# A nanobody against a Catalimonadaceae response regulator

The target was a response regulator from Catalimonadaceae, possibly a single domain of it.

Target sequence: MHQVNILLVDDHQIIRDGIKLMLQSCDFINIAEEASNVTEALQVLERSSDIGMVISDISLPREDGFELLRAVKKNYDDVRFLFLSMYIEEQYALQAVEHGADGYLPKDVSVNALIGAIKTIREGDICYDKKISDLIIKAFINKNIRRYGIGESSRSLTKREKEILAQVIDGVSNANIAEKLDISVRTVENHRANILRKVGVKNTAELVRYTLQHDVLN

Starting nanobody, numbered sequentially along the chain: QVQLQESGGGLVQAGGSLRLSCAASGNTSSIAIMGWYRQAPGKERELVASIIGDGTTAYADSVKGRFTISRDNAKNTVYLQMNSLKPEDTAVYYCAAITIEFVDGLVIIGRRYDYWGQGTQVTVSS

All structures and effects on binding described here were computed predictions, and none was measured.

## CDR3 and CDR2 at the target's strand and helix

With the mutation G110N in CDR3, the complex was predicted to form about as readily as with the starting design. The glycine had only grazed the target's D125, and the asparagine did no more, so the added amide apparently found little to do. The starting design remained the current lead.

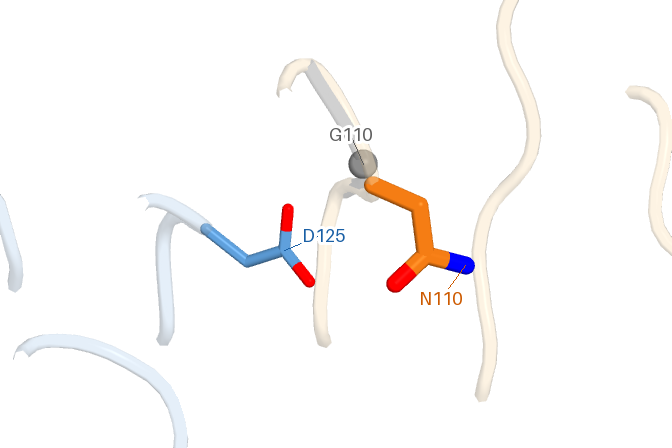
G110N beside the target's D125, with the old side chain in gray, the new one in orange and target residues in blue. Dashes in these pictures mark polar contacts in a single prediction; the text follows the consensus of the predictions, so the two can differ.

The D54Y variant was predicted to be a far weaker binder than the current lead. D54, in CDR2, had sat at the edge of contact with the target's K138. The tyrosine variant could not be placed reliably on the target, leaving no contacts to compare. Losing a negative charge near the lysine may have hurt, as may the bulk of the ring.

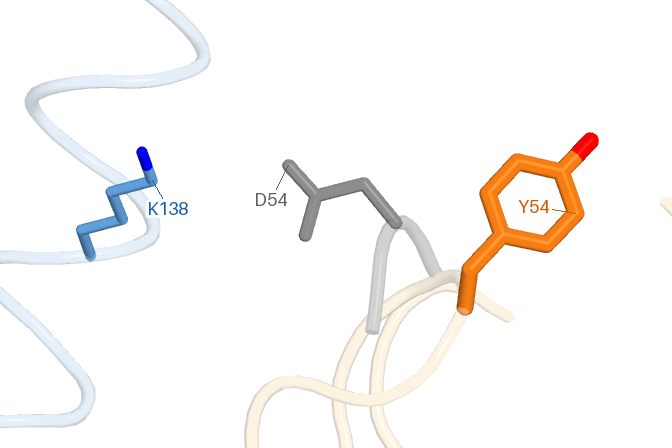
D54Y with the target's K138.

Predicted affinity stayed about the same for the candidate combining F102I and D114N, both in CDR3, and neither was kept. Isoleucine lay against the target's K130 as phenylalanine had, suggesting that an aromatic ring was not essential there. Binder position 114 made no persistent contact as either aspartate or asparagine.

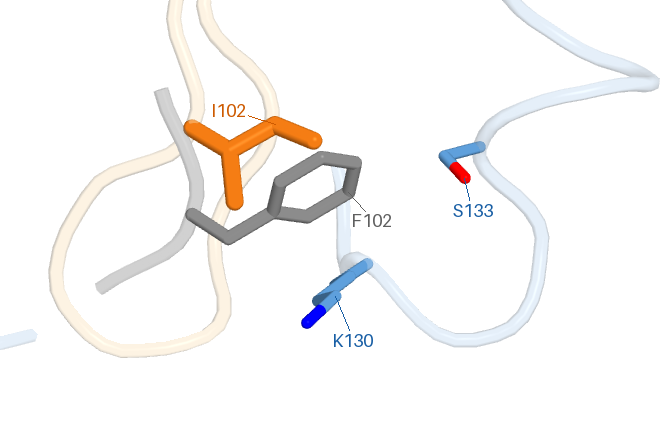
F102I with the target's K130 and S133.

As for V107L with R111N, this CDR3 pair was predicted to bind more tightly, and it became the current lead. L107 preserved the backbone hydrogen bond to the target's Y128 and the contact with S133, while its longer side chain traded packing against Y128 for I136. R111 had been close to the target's R80 and R147. Asparagine removed that like-charge pairing and still rested against the target's I126, although a backbone hydrogen bond to D125 was lost. Binder L47, A58 and A60 also gained contacts along the target's helix. Better hydrophobic fit and reduced repulsion were both plausible causes, but they were not tested separately.

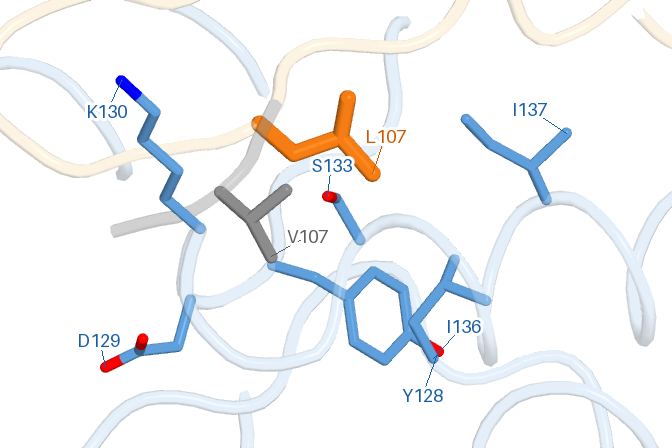
V107L among the target's Y128, K130, S133, I136 and I137.

## Around the target's I141 and K130

Upon I52T in CDR2, the modelled complex formed less readily. In the current lead, I52 spanned the target's I137, K138 and I141, whereas threonine reached only I141. A shorter, more polar side chain seemed unable to cover this largely nonpolar stretch of helix.

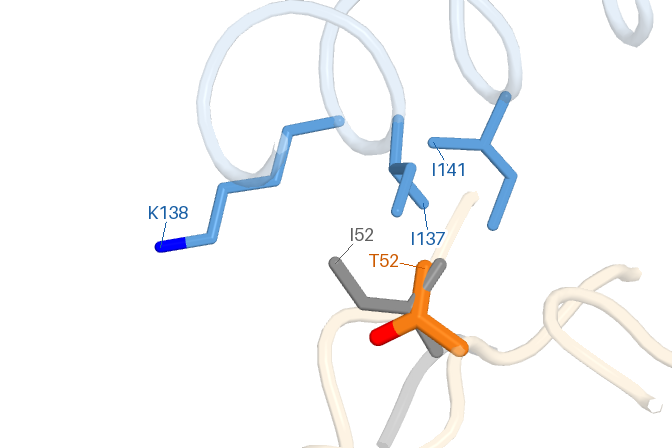
I52T with the target's I137, K138 and I141.

The F102P variant came out as a far weaker binder in the prediction. F102 had lain against the target's K130 and S133, and with proline no dependable binding arrangement emerged. Since isoleucine had been tolerated here in an earlier pair, loss of the aromatic ring was an unlikely explanation. Proline restricts the backbone and lacks an amide hydrogen, so it may have distorted the CDR3 loop.

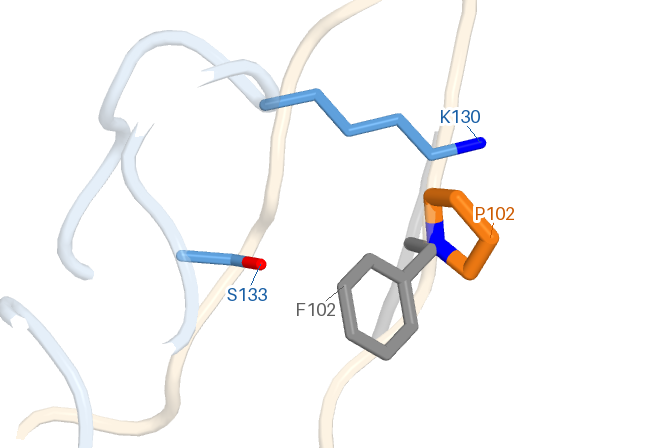
F102P with the target's K130 and S133.

Predicted affinity went down for T56F together with G105S. T56, in CDR2, had brushed the target's K138 and I141, but phenylalanine made no lasting contact. In CDR3, S105 retained the glycine's backbone hydrogen bond to the target's K130. Farther away, framework residue L47 lost its contact with the target's N144 and its backbone hydrogen bond to Y148. Either mutation could have been responsible.

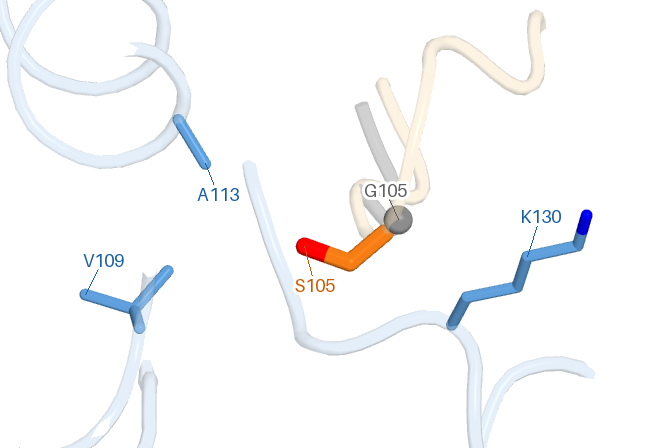
G105S near the target's V109, A113 and K130.

In the case of A32V, in CDR1, the nanobody was predicted to bind more loosely. Alanine had just reached the target's I137. Valine packed against I141 instead, and the nanobody shifted on the target. CDR3 picked up contacts, but framework Y37 lost the target's Y148, and L47 lost N144 and I145. The extra bulk probably bought a local contact at the expense of the wider fit.

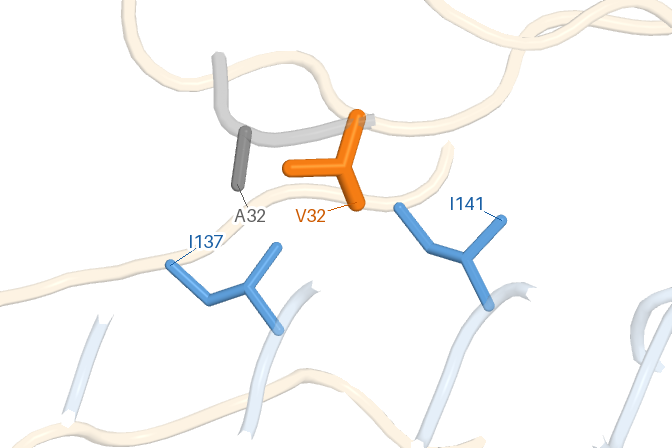
A32V with the target's I137 and I141.

## The strand edge and the target's I137

With I109L and G110R together, the complex was predicted to form more readily, and this candidate became the current lead. L109 kept the backbone hydrogen bond to the target's I126 and the packing against F140, though it gave up packing against I126. R110 formed a salt bridge with the target's D125, which glycine and asparagine had only skimmed, and binder N111 gained a backbone hydrogen bond to the same aspartate. The salt bridge was an attractive explanation, but the leucine may also have contributed.

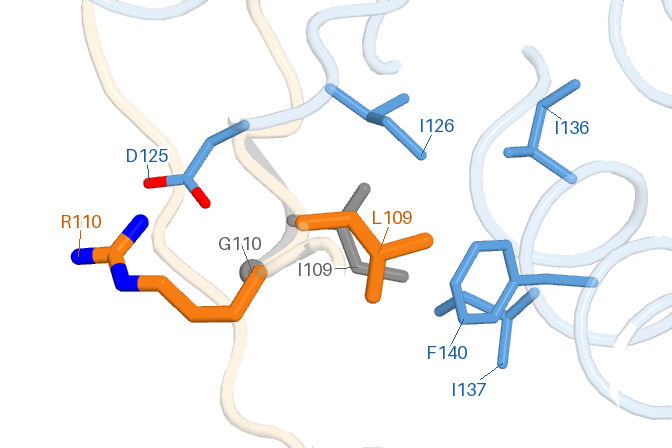
I109L and G110R with the target's D125, I126, I136, I137 and F140.

The I52V variant was computed to be a weaker binder than the current lead. Like threonine before it, valine held on to the target's I141 but lost I137 and K138. Because valine is nonpolar, the two results together suggested that reach mattered here: one carbon fewer than isoleucine left the side chain too short.

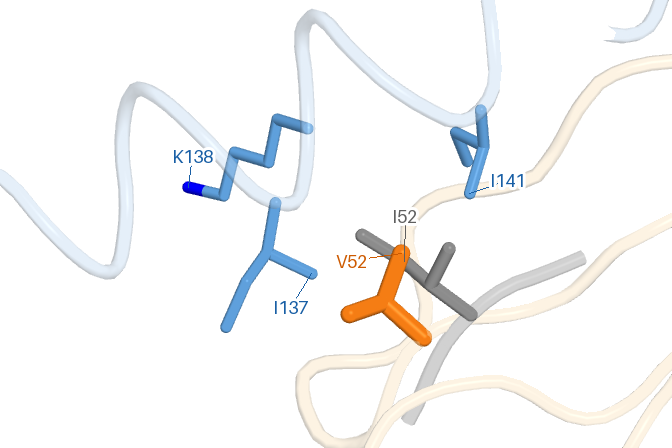
I52V with the target's I137, K138 and I141.

Predicted affinity went up for I100D in CDR3, making it the current lead. Both isoleucine and aspartate made only marginal contact with the target's I137, so the local contacts did not explain the gain. Binder L107 did newly pack against I137, which hinted at an indirect effect on how the loop settled.

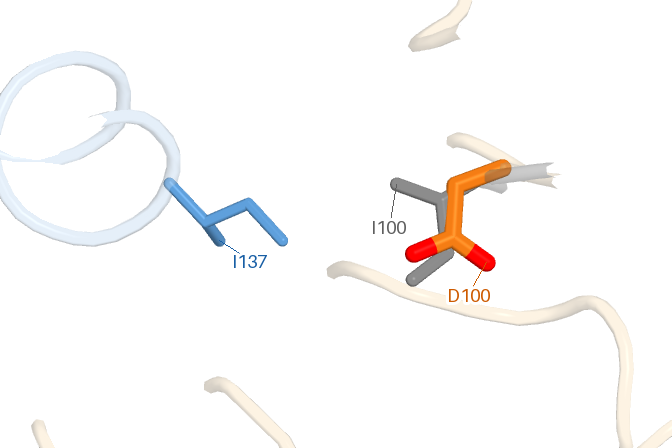
I100D beside the target's I137.

## The CDR2 rim and the tip of CDR3

As for D54W combined with D104L, the prediction was for far looser binding. In the current lead, D54 formed a salt bridge with the target's K138, which tryptophan exchanged for packing against D134 and I137. In CDR3, D104 had touched the target's A113, and leucine added N112. Meanwhile, framework E44 lost its hydrogen bond to the backbone of the target's S153, and A60 lost I145 and G149. The earlier tyrosine result made position 54 a likely culprit, although the leucine could not be cleared.

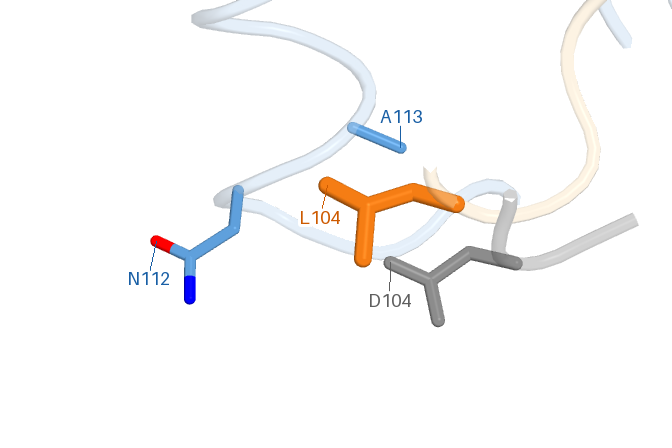
D104L with the target's N112 and A113.

Upon S50F and D104E, the complex was predicted to form far less readily. S50, in CDR2, had sat against the target's I141, and D104 against A113. The double mutant gave no trustworthy placement, so its contacts could not be read. A phenyl ring might have crowded the space that serine occupied beside the helix, but the longer acid at 104 could also have played a part.

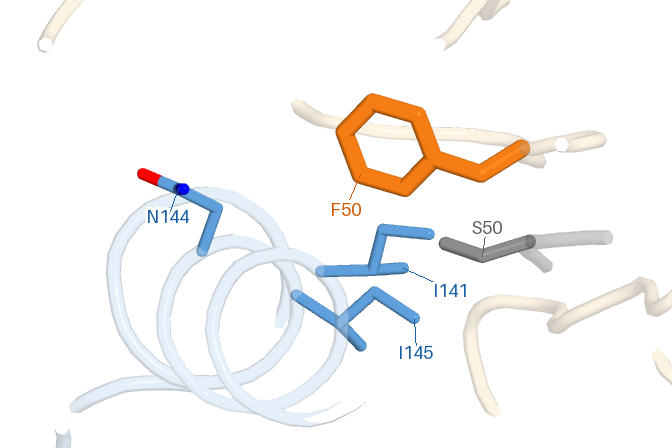
S50F with the target's I141, N144 and I145.

The candidate carrying D100I and D104H was a weaker predicted binder than the current lead. Histidine touched the target's N112 as well as A113, while the restored isoleucine again hardly reached I137. Binder L107 lost its packing against I137, reversing the change seen with I100D. The reversion could therefore account for the decline, leaving the histidine's own effect uncertain.

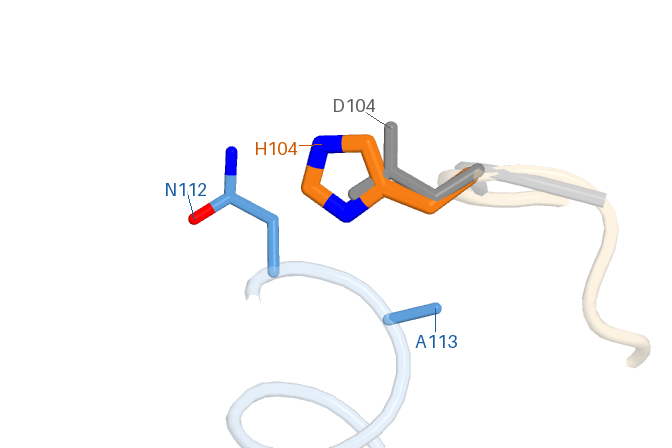
D104H with the target's N112 and A113.

Predicted affinity fell sharply for T56L. Leucine lay against the target's K138 just as threonine had, so the local contact offered no explanation. The losses were in the framework, where E44 gave up its hydrogen bond to the target's S153, and L47 lost both N144 and its backbone bond to Y148. The same L47 losses had accompanied the T56F pair, suggesting that a larger nonpolar residue here altered how the nanobody sat.

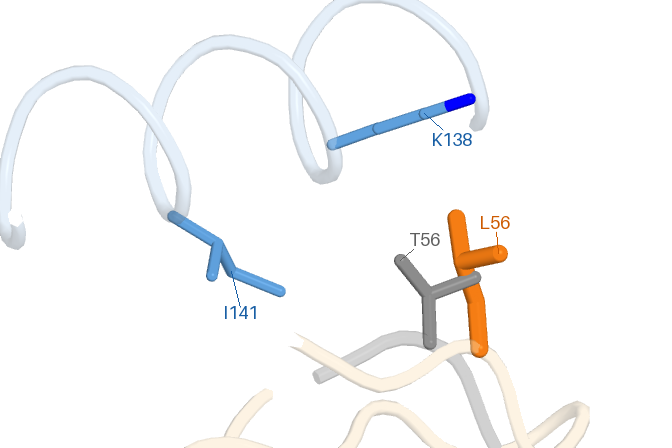
T56L with the target's K138 and I141.

## The flanks of CDR3

For D100V with N111R, binding was predicted to be far looser. Valine lost even the aspartate's faint contact with the target's I137. Arginine kept the hydrogen bonds to the target's G124 and D125 and gained a salt bridge with the target's D102, but no longer packed against I126. The framework hydrogen bonds from E44 and L47 disappeared too. The new salt bridge was not enough to offset the losses, which could not be assigned to either mutation alone.

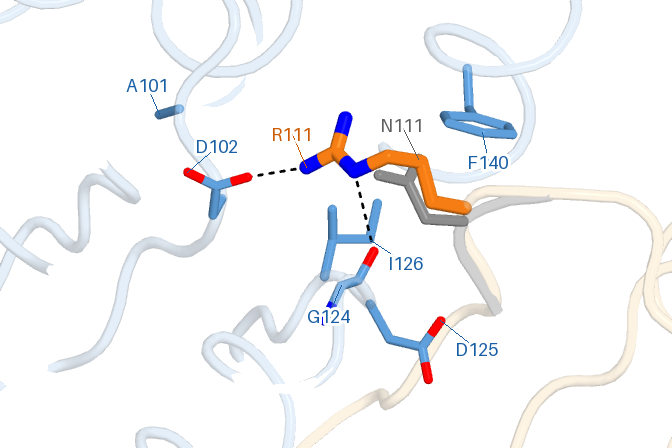
N111R among the target's D102, G124, D125, I126 and F140.

With F102W and R110N, the modelled complex formed far less readily. Tryptophan contacted the target's K130 and S133 as phenylalanine had. Asparagine still touched the target's D125 but could not replace the arginine's salt bridge. Binder D104 also lost the target's A113, and E44 lost its hydrogen bond to S153. The missing charge pair was a reasonable suspect, though the larger ring may also have disturbed the loop.

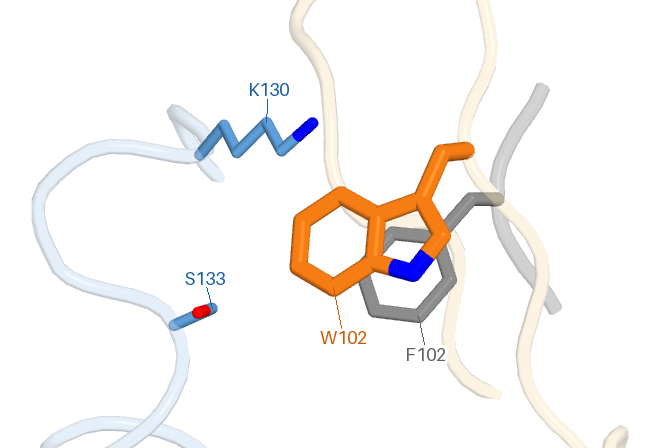
F102W with the target's K130 and S133.

## The whole interface

The best design overall was the lead established by I100D, which also carried V107L, I109L, G110R and R111N, all in CDR3. It was predicted to bind far better than the starting nanobody, and its interface was modelled with confidence.

Final sequence: QVQLQESGGGLVQAGGSLRLSCAASGNTSSIAIMGWYRQAPGKERELVASIIGDGTTAYADSVKGRFTISRDNAKNTVYLQMNSLKPEDTAVYYCAAITDEFVDGLLILRNRYDYWGQGTQVTVSS

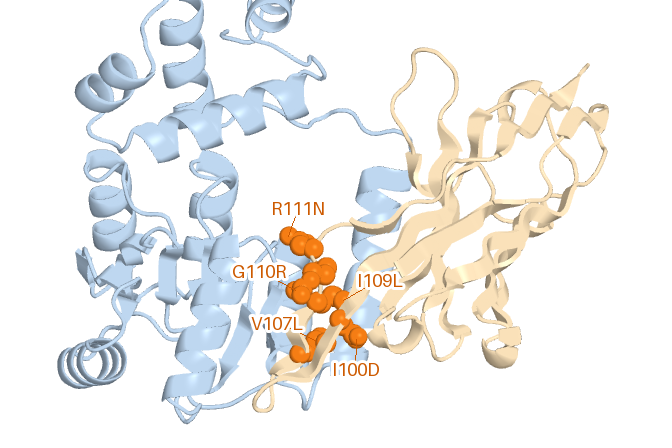
The final complex, with the target in pale blue, the binder in pale orange and the side chains that differ from the start as orange spheres.

The predictions favored a CDR3 that ran along the target's strand, with binder residues 105, 107 and 109 making backbone hydrogen bonds to K130, Y128 and I126. Nonpolar side chains accompanied this pairing: L106 against the target's A113 and C127, L107 against I136 and I137, and L109 against F140. Beside them, the preferred combination was arginine at 110, facing the target's D125, and neutral asparagine at 111, although both arrived with a partner mutation. Aspartate was favored over isoleucine at 100 despite little direct contact. Position 102 appeared to accept phenylalanine or isoleucine, but not proline.

On the target's helix, the predictions favored nonpolar coverage of I137, F140, I141 and I145, supplied by binder residues including I33, L47, I52 and I98. Position 52 needed the reach of isoleucine, while aspartate at 54 and threonine at 56 suited the target's K138.

The changes to avoid were shortening residue 52 and adding bulk at 32, 54 or 56. Bulk at 50 and replacements of D104 were also suspect, though tested only in pairs. New local contacts repeatedly failed to improve predicted binding when the framework lost its hold on the target between N144 and S153.